Our target was a type II toxin-antitoxin system RelE family toxin from Herbaspirillum huttiense: MYKLRIEKDAQADIKNLIAEGGKARADAFKIVAFLEELKGNRLWLEELLTRKFEHERFDVDRFLEYWNQGLDIWRLKVFEFVSARNRSYPLPLRVIYCYDQQSLAFRVLAVCKRDFDYQPDHEQTKRICSLYDSLGLPKHVTSGSRGTRH

We started from this 73-residue minibinder: MDKYYRRIAKRAVKEVIKEHGLENEGIDVDQLTDAGYLLVLAALRRNPNATDEELTEVVRDFVMWFLGLDDDQ

Computed backbone of the complex, before any changes:
Amino acid sequence: MYKLRIEKDAQADIKNLIAEGGKARADAFKIVAFLEELKGNRLWLEELLTRKFEHERFDVDRFLEYWNQGLDIWRLKVFEFVSARNRSYPLPLRVIYCYDQQSLAFRVLAVCKRDFDYQPDHEQTKRICSLYDSLGLPKHVTSGSRGTRH
Amino acid sequence: MDKYYRRIAKRAVKEVIKEHGLENEGIDVDQLTDAGYLLVLAALRRNPNATDEELTEVVRDFVMWFLGLDDDQ
């Protein structure tokens, strides 16, 4: 029932990581493979809206900095099992997504390196916000940030 | 076995390249095969009973996307 769509900006992110080569390329391929697996898994797709959902293969939570700006944006960490250590480790990438109720689709907005930090002036932060707005998705009311100057 | 599924991925990559006349474009078949293999494994985790034809199609779709040969969604 739920669809998974990778927006053009996120597709470009993936292609740029592949173009970097080396580990970035290997990790980007693992993200692509995980997203392929995810789109066919109804139970996992349903958990993409569950705060602090943890699984051996991935975890998700709201991206709080966006949420505090009224944007219902989430982040997904994909885990890789490392047999030499008998442990799973998160890939150094984050999948940034939202849910579009009108199309019943999860929309991947960006694929970022783990060191991406929300900074209002940063071009990547602005790009993600602009894409969310261009999709016409609702913004929720936030306490204390509405119209207030600091 | 990983050699069997890697061969499925490699064949799918080469099929797309040949079908679109891209043999002389310097495409890194080994790179695309590595990615295709990961996709075969993902498809098998989704459906352990996936047929070789279904696995081939997953890899072909990826190669089409990566090479810019599909229509955009």
């Amino acid at each position: 029932m739920y669809k998974l769509r990778i927006e053009k900006d996120a597709q470009a992110d993936i292609k740029n990581l592949i173009a970097e080569g080396g580990k970035a390329r290997a990790d980007a391929f693992k993200i692509v493979a995980f997203l392929e697996e995810l789109k066919g898994n109804r139970l996992w797709l349903e958990e993409l809206l569950t705060r602090k959902f943890e699984h051996e293969r991935f975890d998700v939570d709201r991206f709080l900095e966006y949420w505090n700006q009224g944007l219902d944006i989430w982040r997904l960490k994909v885990f890789e099992f490392v047999s030499a250590r008998n442990r799973s480790y998160p890939l150094p990438l984050r999948v940034i997504y939202c849910y579009d109720q009108q199309s019943l689709a999860f929309r991947v907005l960006a694929v970022c390196k783990r060191d991406f930090d929300y900074q209002p002036d940063h071009e990547q932060t602005k790009r993600i916000c602009s894409l969310y707005d261009s999709l016409g998705l609702p913004k929720h009311v936030t306490s204390g940030s509405r119209g207030t100057r600091h | 076995m990983d050699k069997y599924y890697r061969r499925i991925a490699k064949r799918a990559v080469k099929e797309v390249i040949k079908e679109h006349g891209l043999e002389n474009e310097g495409i890194d078949v080994d790179q695309l095969t590595d990615a295709g293999y990961l996709l075969v494994l993902a498809a098998l985790r989704r459906n352990p009973n996936a047929t070789d034809e279904e696995l081939t199609e997953v890899v072909r779709d990826f190669v089409m996307w990566f090479l810019g040969l599909d229509d955009d969604q």

The site was mostly helical, with a hydrophobic patch at target F29, V32 and A33, flanked by I14 and I18 on one side and acidic E36 and E37 on the other. The binder met it with its second and third helices, laying L38, L39 and F62 over the patch, W65 and F66 by the isoleucines, and R45 and R46 by the glutamates. Every structure and binding outcome here was computed by a prediction model rather than measured.

In trial 1, the binder substitution L69->V did not appreciably alter the predicted association with the target. Neither side chain made a lasting contact from this loop position, and the starting design remained the current lead.

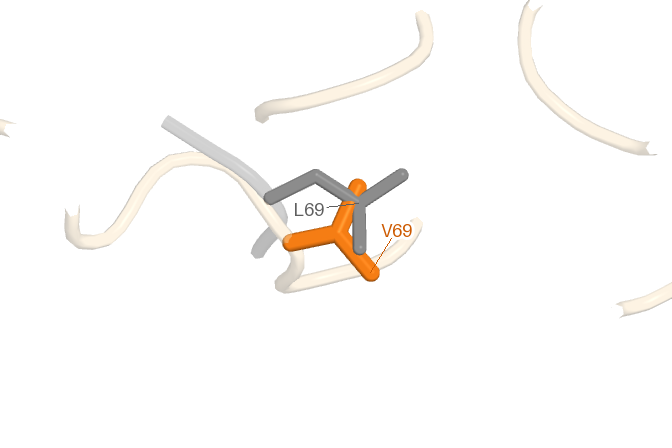
Here is L69->V, old side chain gray and new orange, with no target residue, otherwise blue, near enough to draw. These views use one predicted model apiece and draw its polar contacts as dashes; the text goes by what most predictions agree on, which may be fewer bonds.

From trial 2, one would expect the Q31->V variant to bind more tightly than the current lead. Valine, on the second helix, rested against target R25 and F29 just as glutamine had. A compact, nonpolar side chain may better suit the aromatic ring and the arginine's carbon stem. V31 was carried forward.

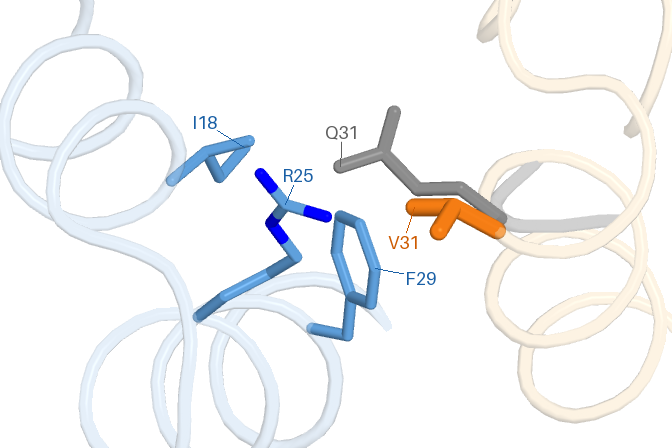
Q31->V is shown beside target I18, R25 and F29.

Under A35->V with R45->Q, in trial 3, the predicted interaction was strongly disfavoured. Binder A35 had touched target F29, and binder R45 had formed a salt bridge with target E37. The variant could not be placed reliably, so added bulk, lost charge or both could have been responsible.

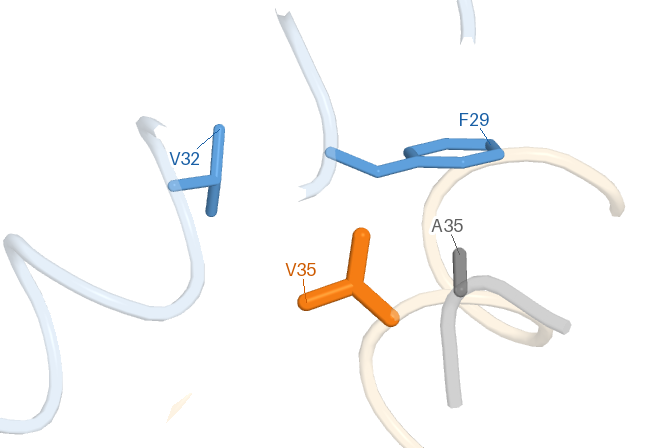
A35->V appears with target F29 and V32.

Once L39->P and R46->F were made in trial 4, the binder was predicted to grip far more loosely, with no dependable placement. Binder L39 had lain across target V32, A33 and E36, while binder R46 had paired with that glutamate. Proline tends to break helices and phenylalanine cannot form a salt bridge, so both were suspects.

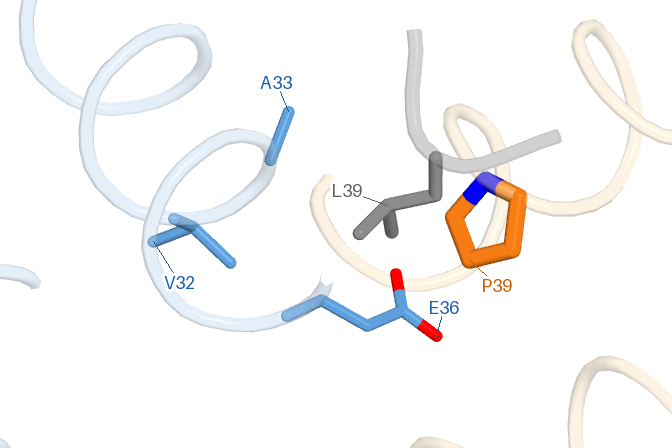
We see L39->P beside target V32, A33 and E36.

The trial 5 variant, A35->K with L39->Q, bound far worse in the prediction, and its position was uncertain. Both original residues had rested on the hydrophobic patch, where burying a charge or an amide would probably be costly.

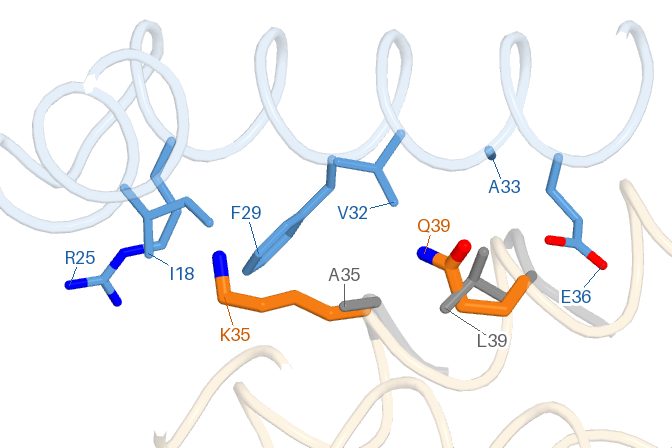
L39->Q and A35->K are laid onto the earlier pose, near target F29, V32, A33 and E36.

In trial 6, R45->Y with R46->Y greatly weakened the predicted association. No trustworthy complex emerged. The arginines had made salt bridges to target E37 and E36 respectively, an attraction that neutral tyrosines presumably could not replace.

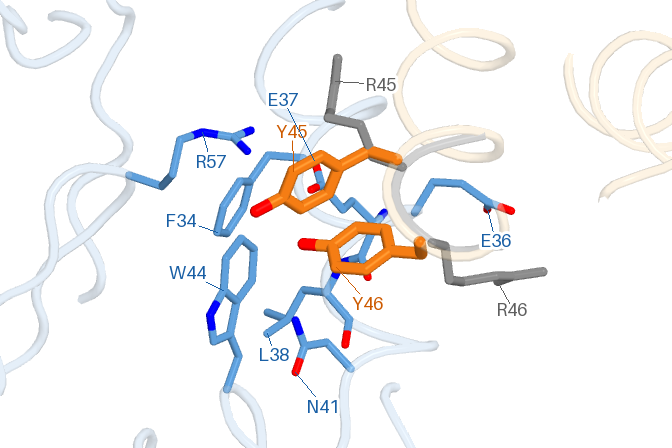
R45->Y and R46->Y are overlaid on the earlier pose, near target E36, E37, W44 and R57.

For trial 7, one would expect D34->E with F66->Y to bind far more tightly than the current lead. Binder position 34, on the second helix, had no persistent target contact before or after. On the third helix, tyrosine leaned on target I18 as phenylalanine had. Glutamate generally favours helices more than aspartate, and a hydroxyl may suit an interface edge, but the contacts did not explain the gain. Both substitutions were kept, with neither individually credited.

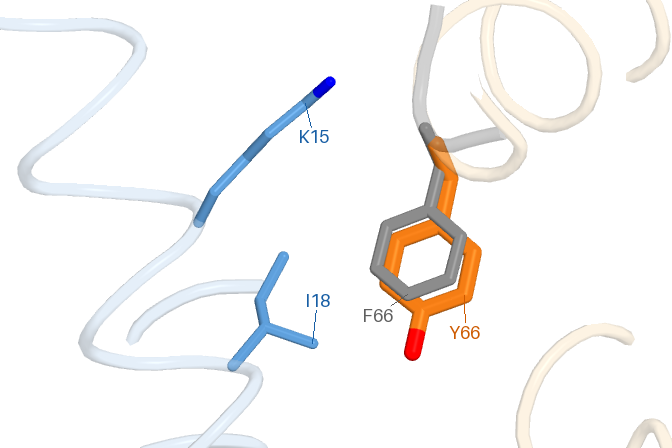
F66->Y is drawn with target K15 and I18.

Under R45->Y alone, in trial 8, the modelled interaction was strongly disfavoured. Tyrosine still touched target E37, reached target W44 and removed a positive charge near target R57. But the salt bridge to target E37 disappeared, and binder V58 lost touch with target E36. Aromatic packing apparently made a poor substitute for arginine here.

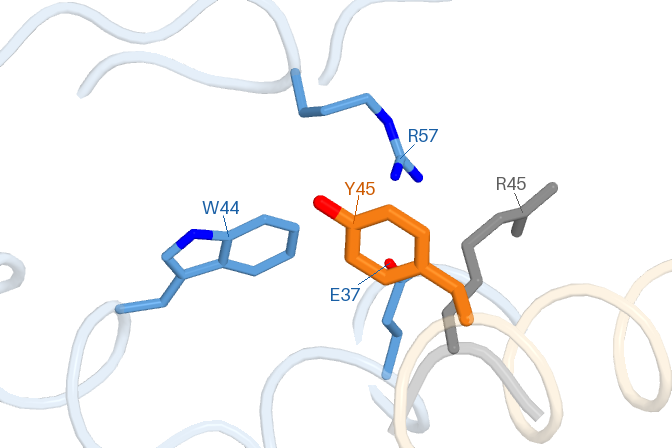
R45->Y appears among target E37, W44 and R57.

With A42->H and R46->K made in trial 9, the expected grip was far looser, and no reliable arrangement was found. Binder A42 had sat against target A33, and binder R46 had reached target E36 and G40. Histidine may have fitted poorly, or lysine may have lacked arginine's reach and hydrogen-bonding geometry.

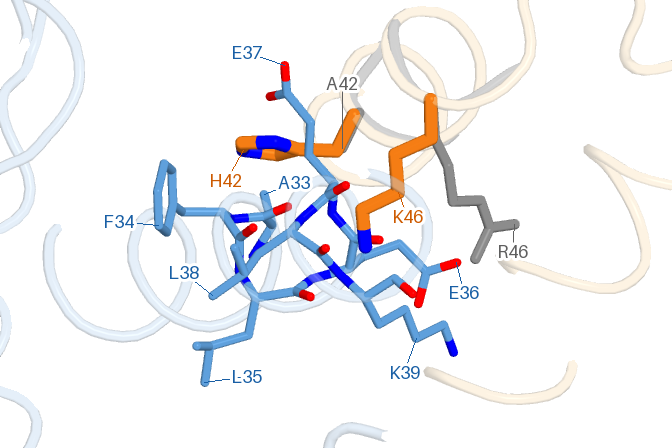
A42->H and R46->K are laid onto the earlier pose, beside target A33, E36, E37 and K39.

The A35->V variant of trial 10 was predicted to bind far worse. Valine kept alanine's contact with target F29, but binder L39 came away from target A33. With the substitution now isolated, the likely reading was that even a modest branched side chain disturbed the seating of the second helix.

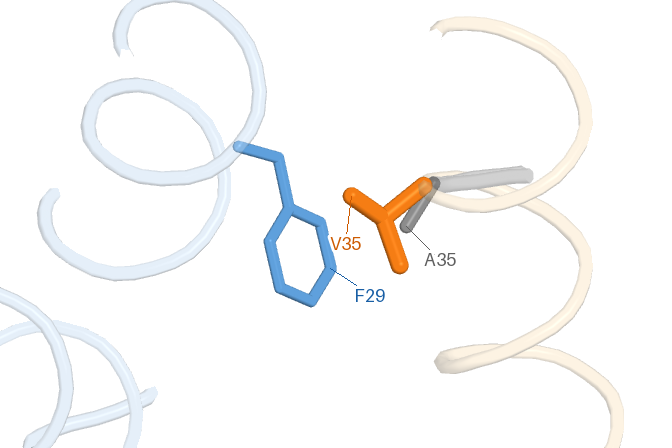
Here A35->V faces target F29.

In trial 11, A35->F with R45->H sharply weakened the computed association. Phenylalanine reached beyond target F29 to I18 and V32, while histidine gave up the contact with target E37. The binder shifted: its E34 paired with target R25 and its W65 met target I6, but its V31 left target R25 and F29, and its L39 left target V32. The new contacts apparently could not repay those losses.

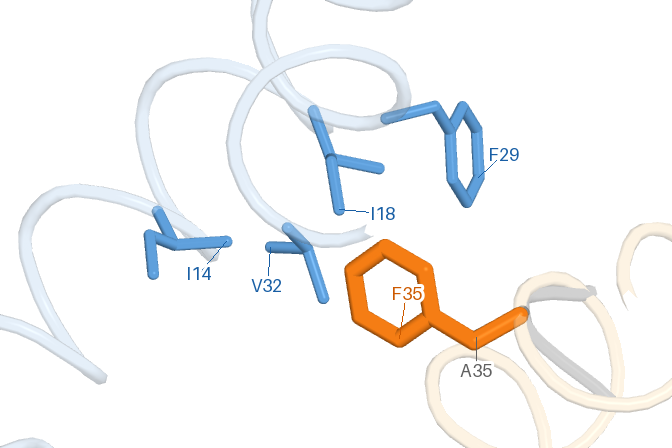
A35->F is shown with target I14, I18, F29 and V32, the old binder laid onto the new pose.

From trial 12, one would expect F62->L to bind more weakly than the current lead. The ring had extended from the third helix onto target F29 and V32, whereas leucine only grazed the valine. Binder L39 and V58 also lost contact with target E36. Leucine was hydrophobic, but probably too small for this space.

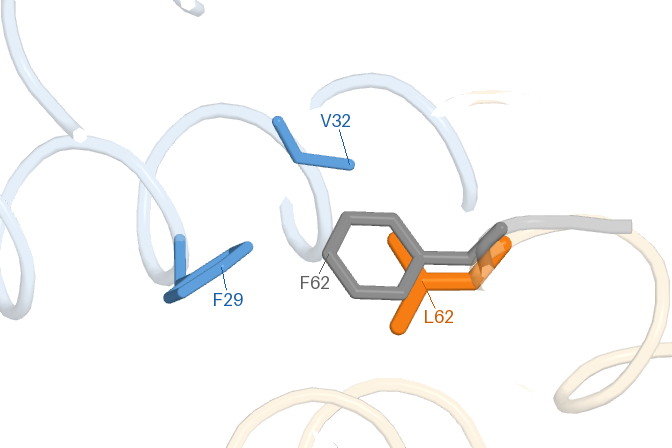
F62->L is drawn beside target F29 and V32.

Under R45->K with Y66->M, in trial 13, the predicted interaction was heavily disfavoured. Lysine touched target E37 without the salt bridge, yet stayed near the like charge of target R57. Methionine retained target I18 and added packing and a backbone hydrogen bond with target K15, which binder W65 no longer lay against. Either substitution might have carried the cost.

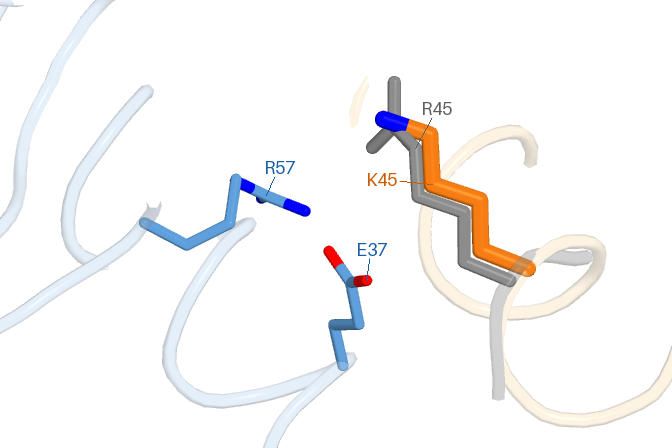
We see R45->K with target E37 and R57.

Once A35->L and L39->Y were made in trial 14, the modelled grip was far looser. Leucine touched target V32 as well as F29, but tyrosine kept only target E36. The binder moved, drawing its V31 off target R25 and F29 and its A42 off target A33, which suggested too much bulk in a closely fitted region.

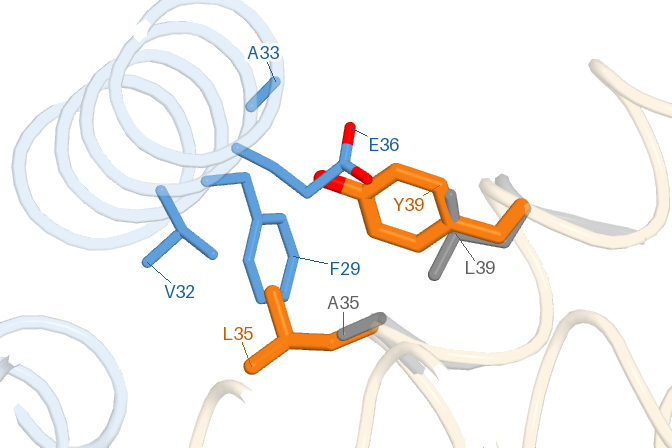
A35->L and L39->Y appear with target F29, V32, A33 and E36, the old binder laid onto the new pose.

The A42->K variant of trial 15 was predicted to bind about as well as the current lead. It traded alanine's contact with target A33 for a salt bridge to target E37, in a different pose. Gain and loss may have balanced, and alanine stayed.

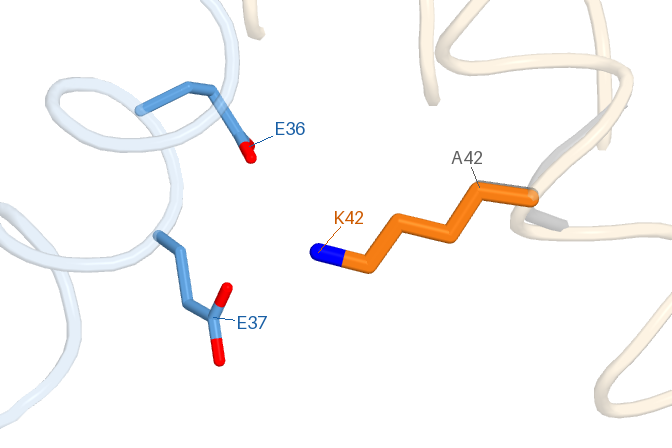
A42->K is shown near target E36 and E37, with the old binder overlaid on the new pose.

In trial 16, R45->L with R46->Y greatly weakened the predicted association, leaving the binder's placement unresolved. As in trial 6, both arginines facing target E36 and E37 had become neutral, and losing their salt bridges was a plausible cause.

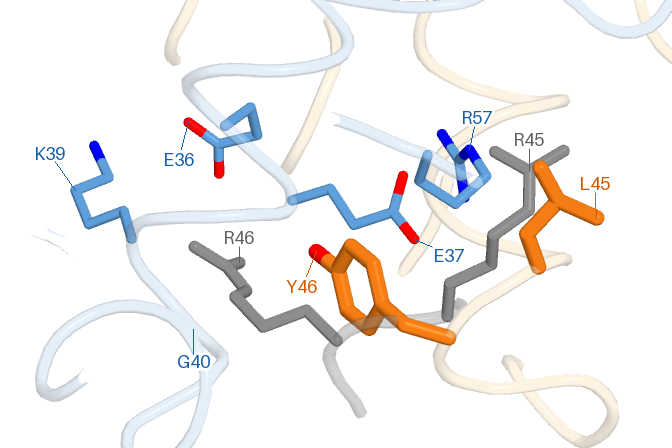
R45->L and R46->Y appear with target E36, E37, K39, G40 and R57.

For trial 17, one would expect E15->A with L55->M to bind more tightly than the current lead. These positions, on the first and third helices, made no sustained target contact before or after, although binder R46 gained packing against target E36. The effect may have been indirect, through the binder's own fold. Both substitutions were carried forward.

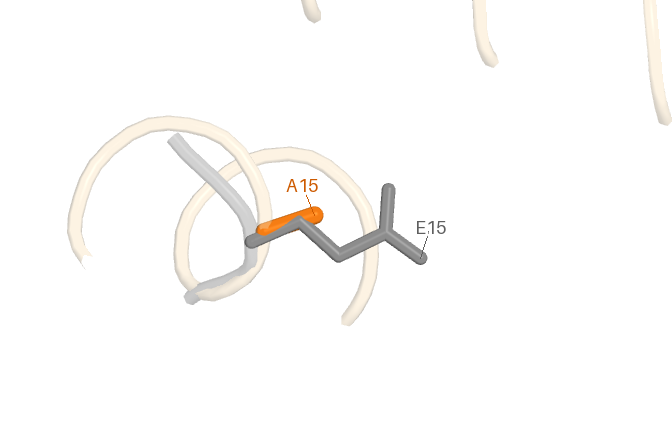
E15->A is shown with no target residue close enough to draw.

Under R46->Q, in trial 18, the predicted interaction was disfavoured. Arginine had held target E36 by a salt bridge and a hydrogen bond to its backbone. Glutamine bonded to the backbone of target E37 instead, kept target G40 and touched target N41. The charge pairing seemed worth having, despite the nearby positive charge of target K39.

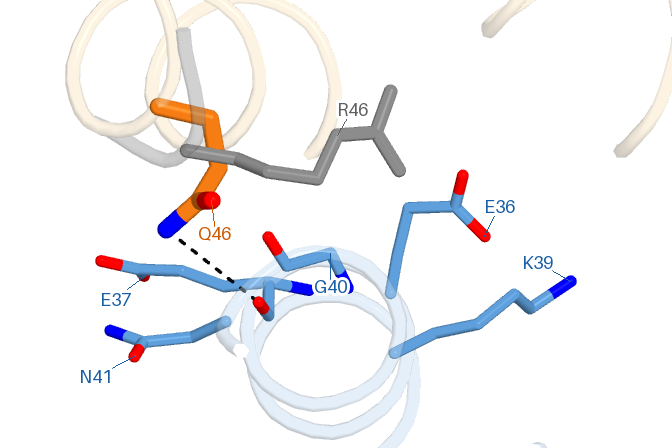
R46->Q is drawn among target E36, E37, K39, G40 and N41.

The best design overall came from trial 17. It carried E15->A, Q31->V, D34->E, L55->M and F66->Y, and was predicted to bind far better than the start, with a confidently modelled interface: MDKYYRRIAKRAVKAVIKEHGLENEGIDVDVLTEAGYLLVLAALRRNPNATDEEMTEVVRDFVMWYLGLDDDQ

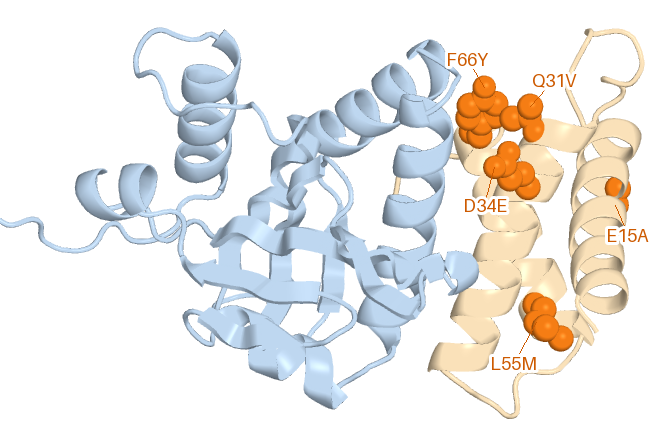
The whole final complex shows the target pale blue, the binder pale orange and the changed side chains as orange spheres.

So what did this target want from a binder? Over its hydrophobic patch, the predictions favoured a close, nonpolar fit: valine at binder position 31, little alanine at 35 and an aromatic ring at 62. Binder L38 and L39 completed that surface, though the first was never varied and the second only alongside other substitutions. Facing target E37 and E36, the predictions favoured arginines at 45 and 46, even though binder R45 ended up touching its glutamate without a salt bridge. Binder position 42 accepted alanine or, in another pose, lysine.

On the other flank, binder W65 lay across target Q11, I14 and K15, and binder D72 paired with target K8, both untested. Binder Y66 covered target I18 and was favoured jointly with E34, which, like the binder's A15 and M55, made no lasting target contact. The predictions argued against enlarging position 35, shrinking 62 or replacing either arginine and, less certainly, against proline, a polar side chain or a bulky ring at 39.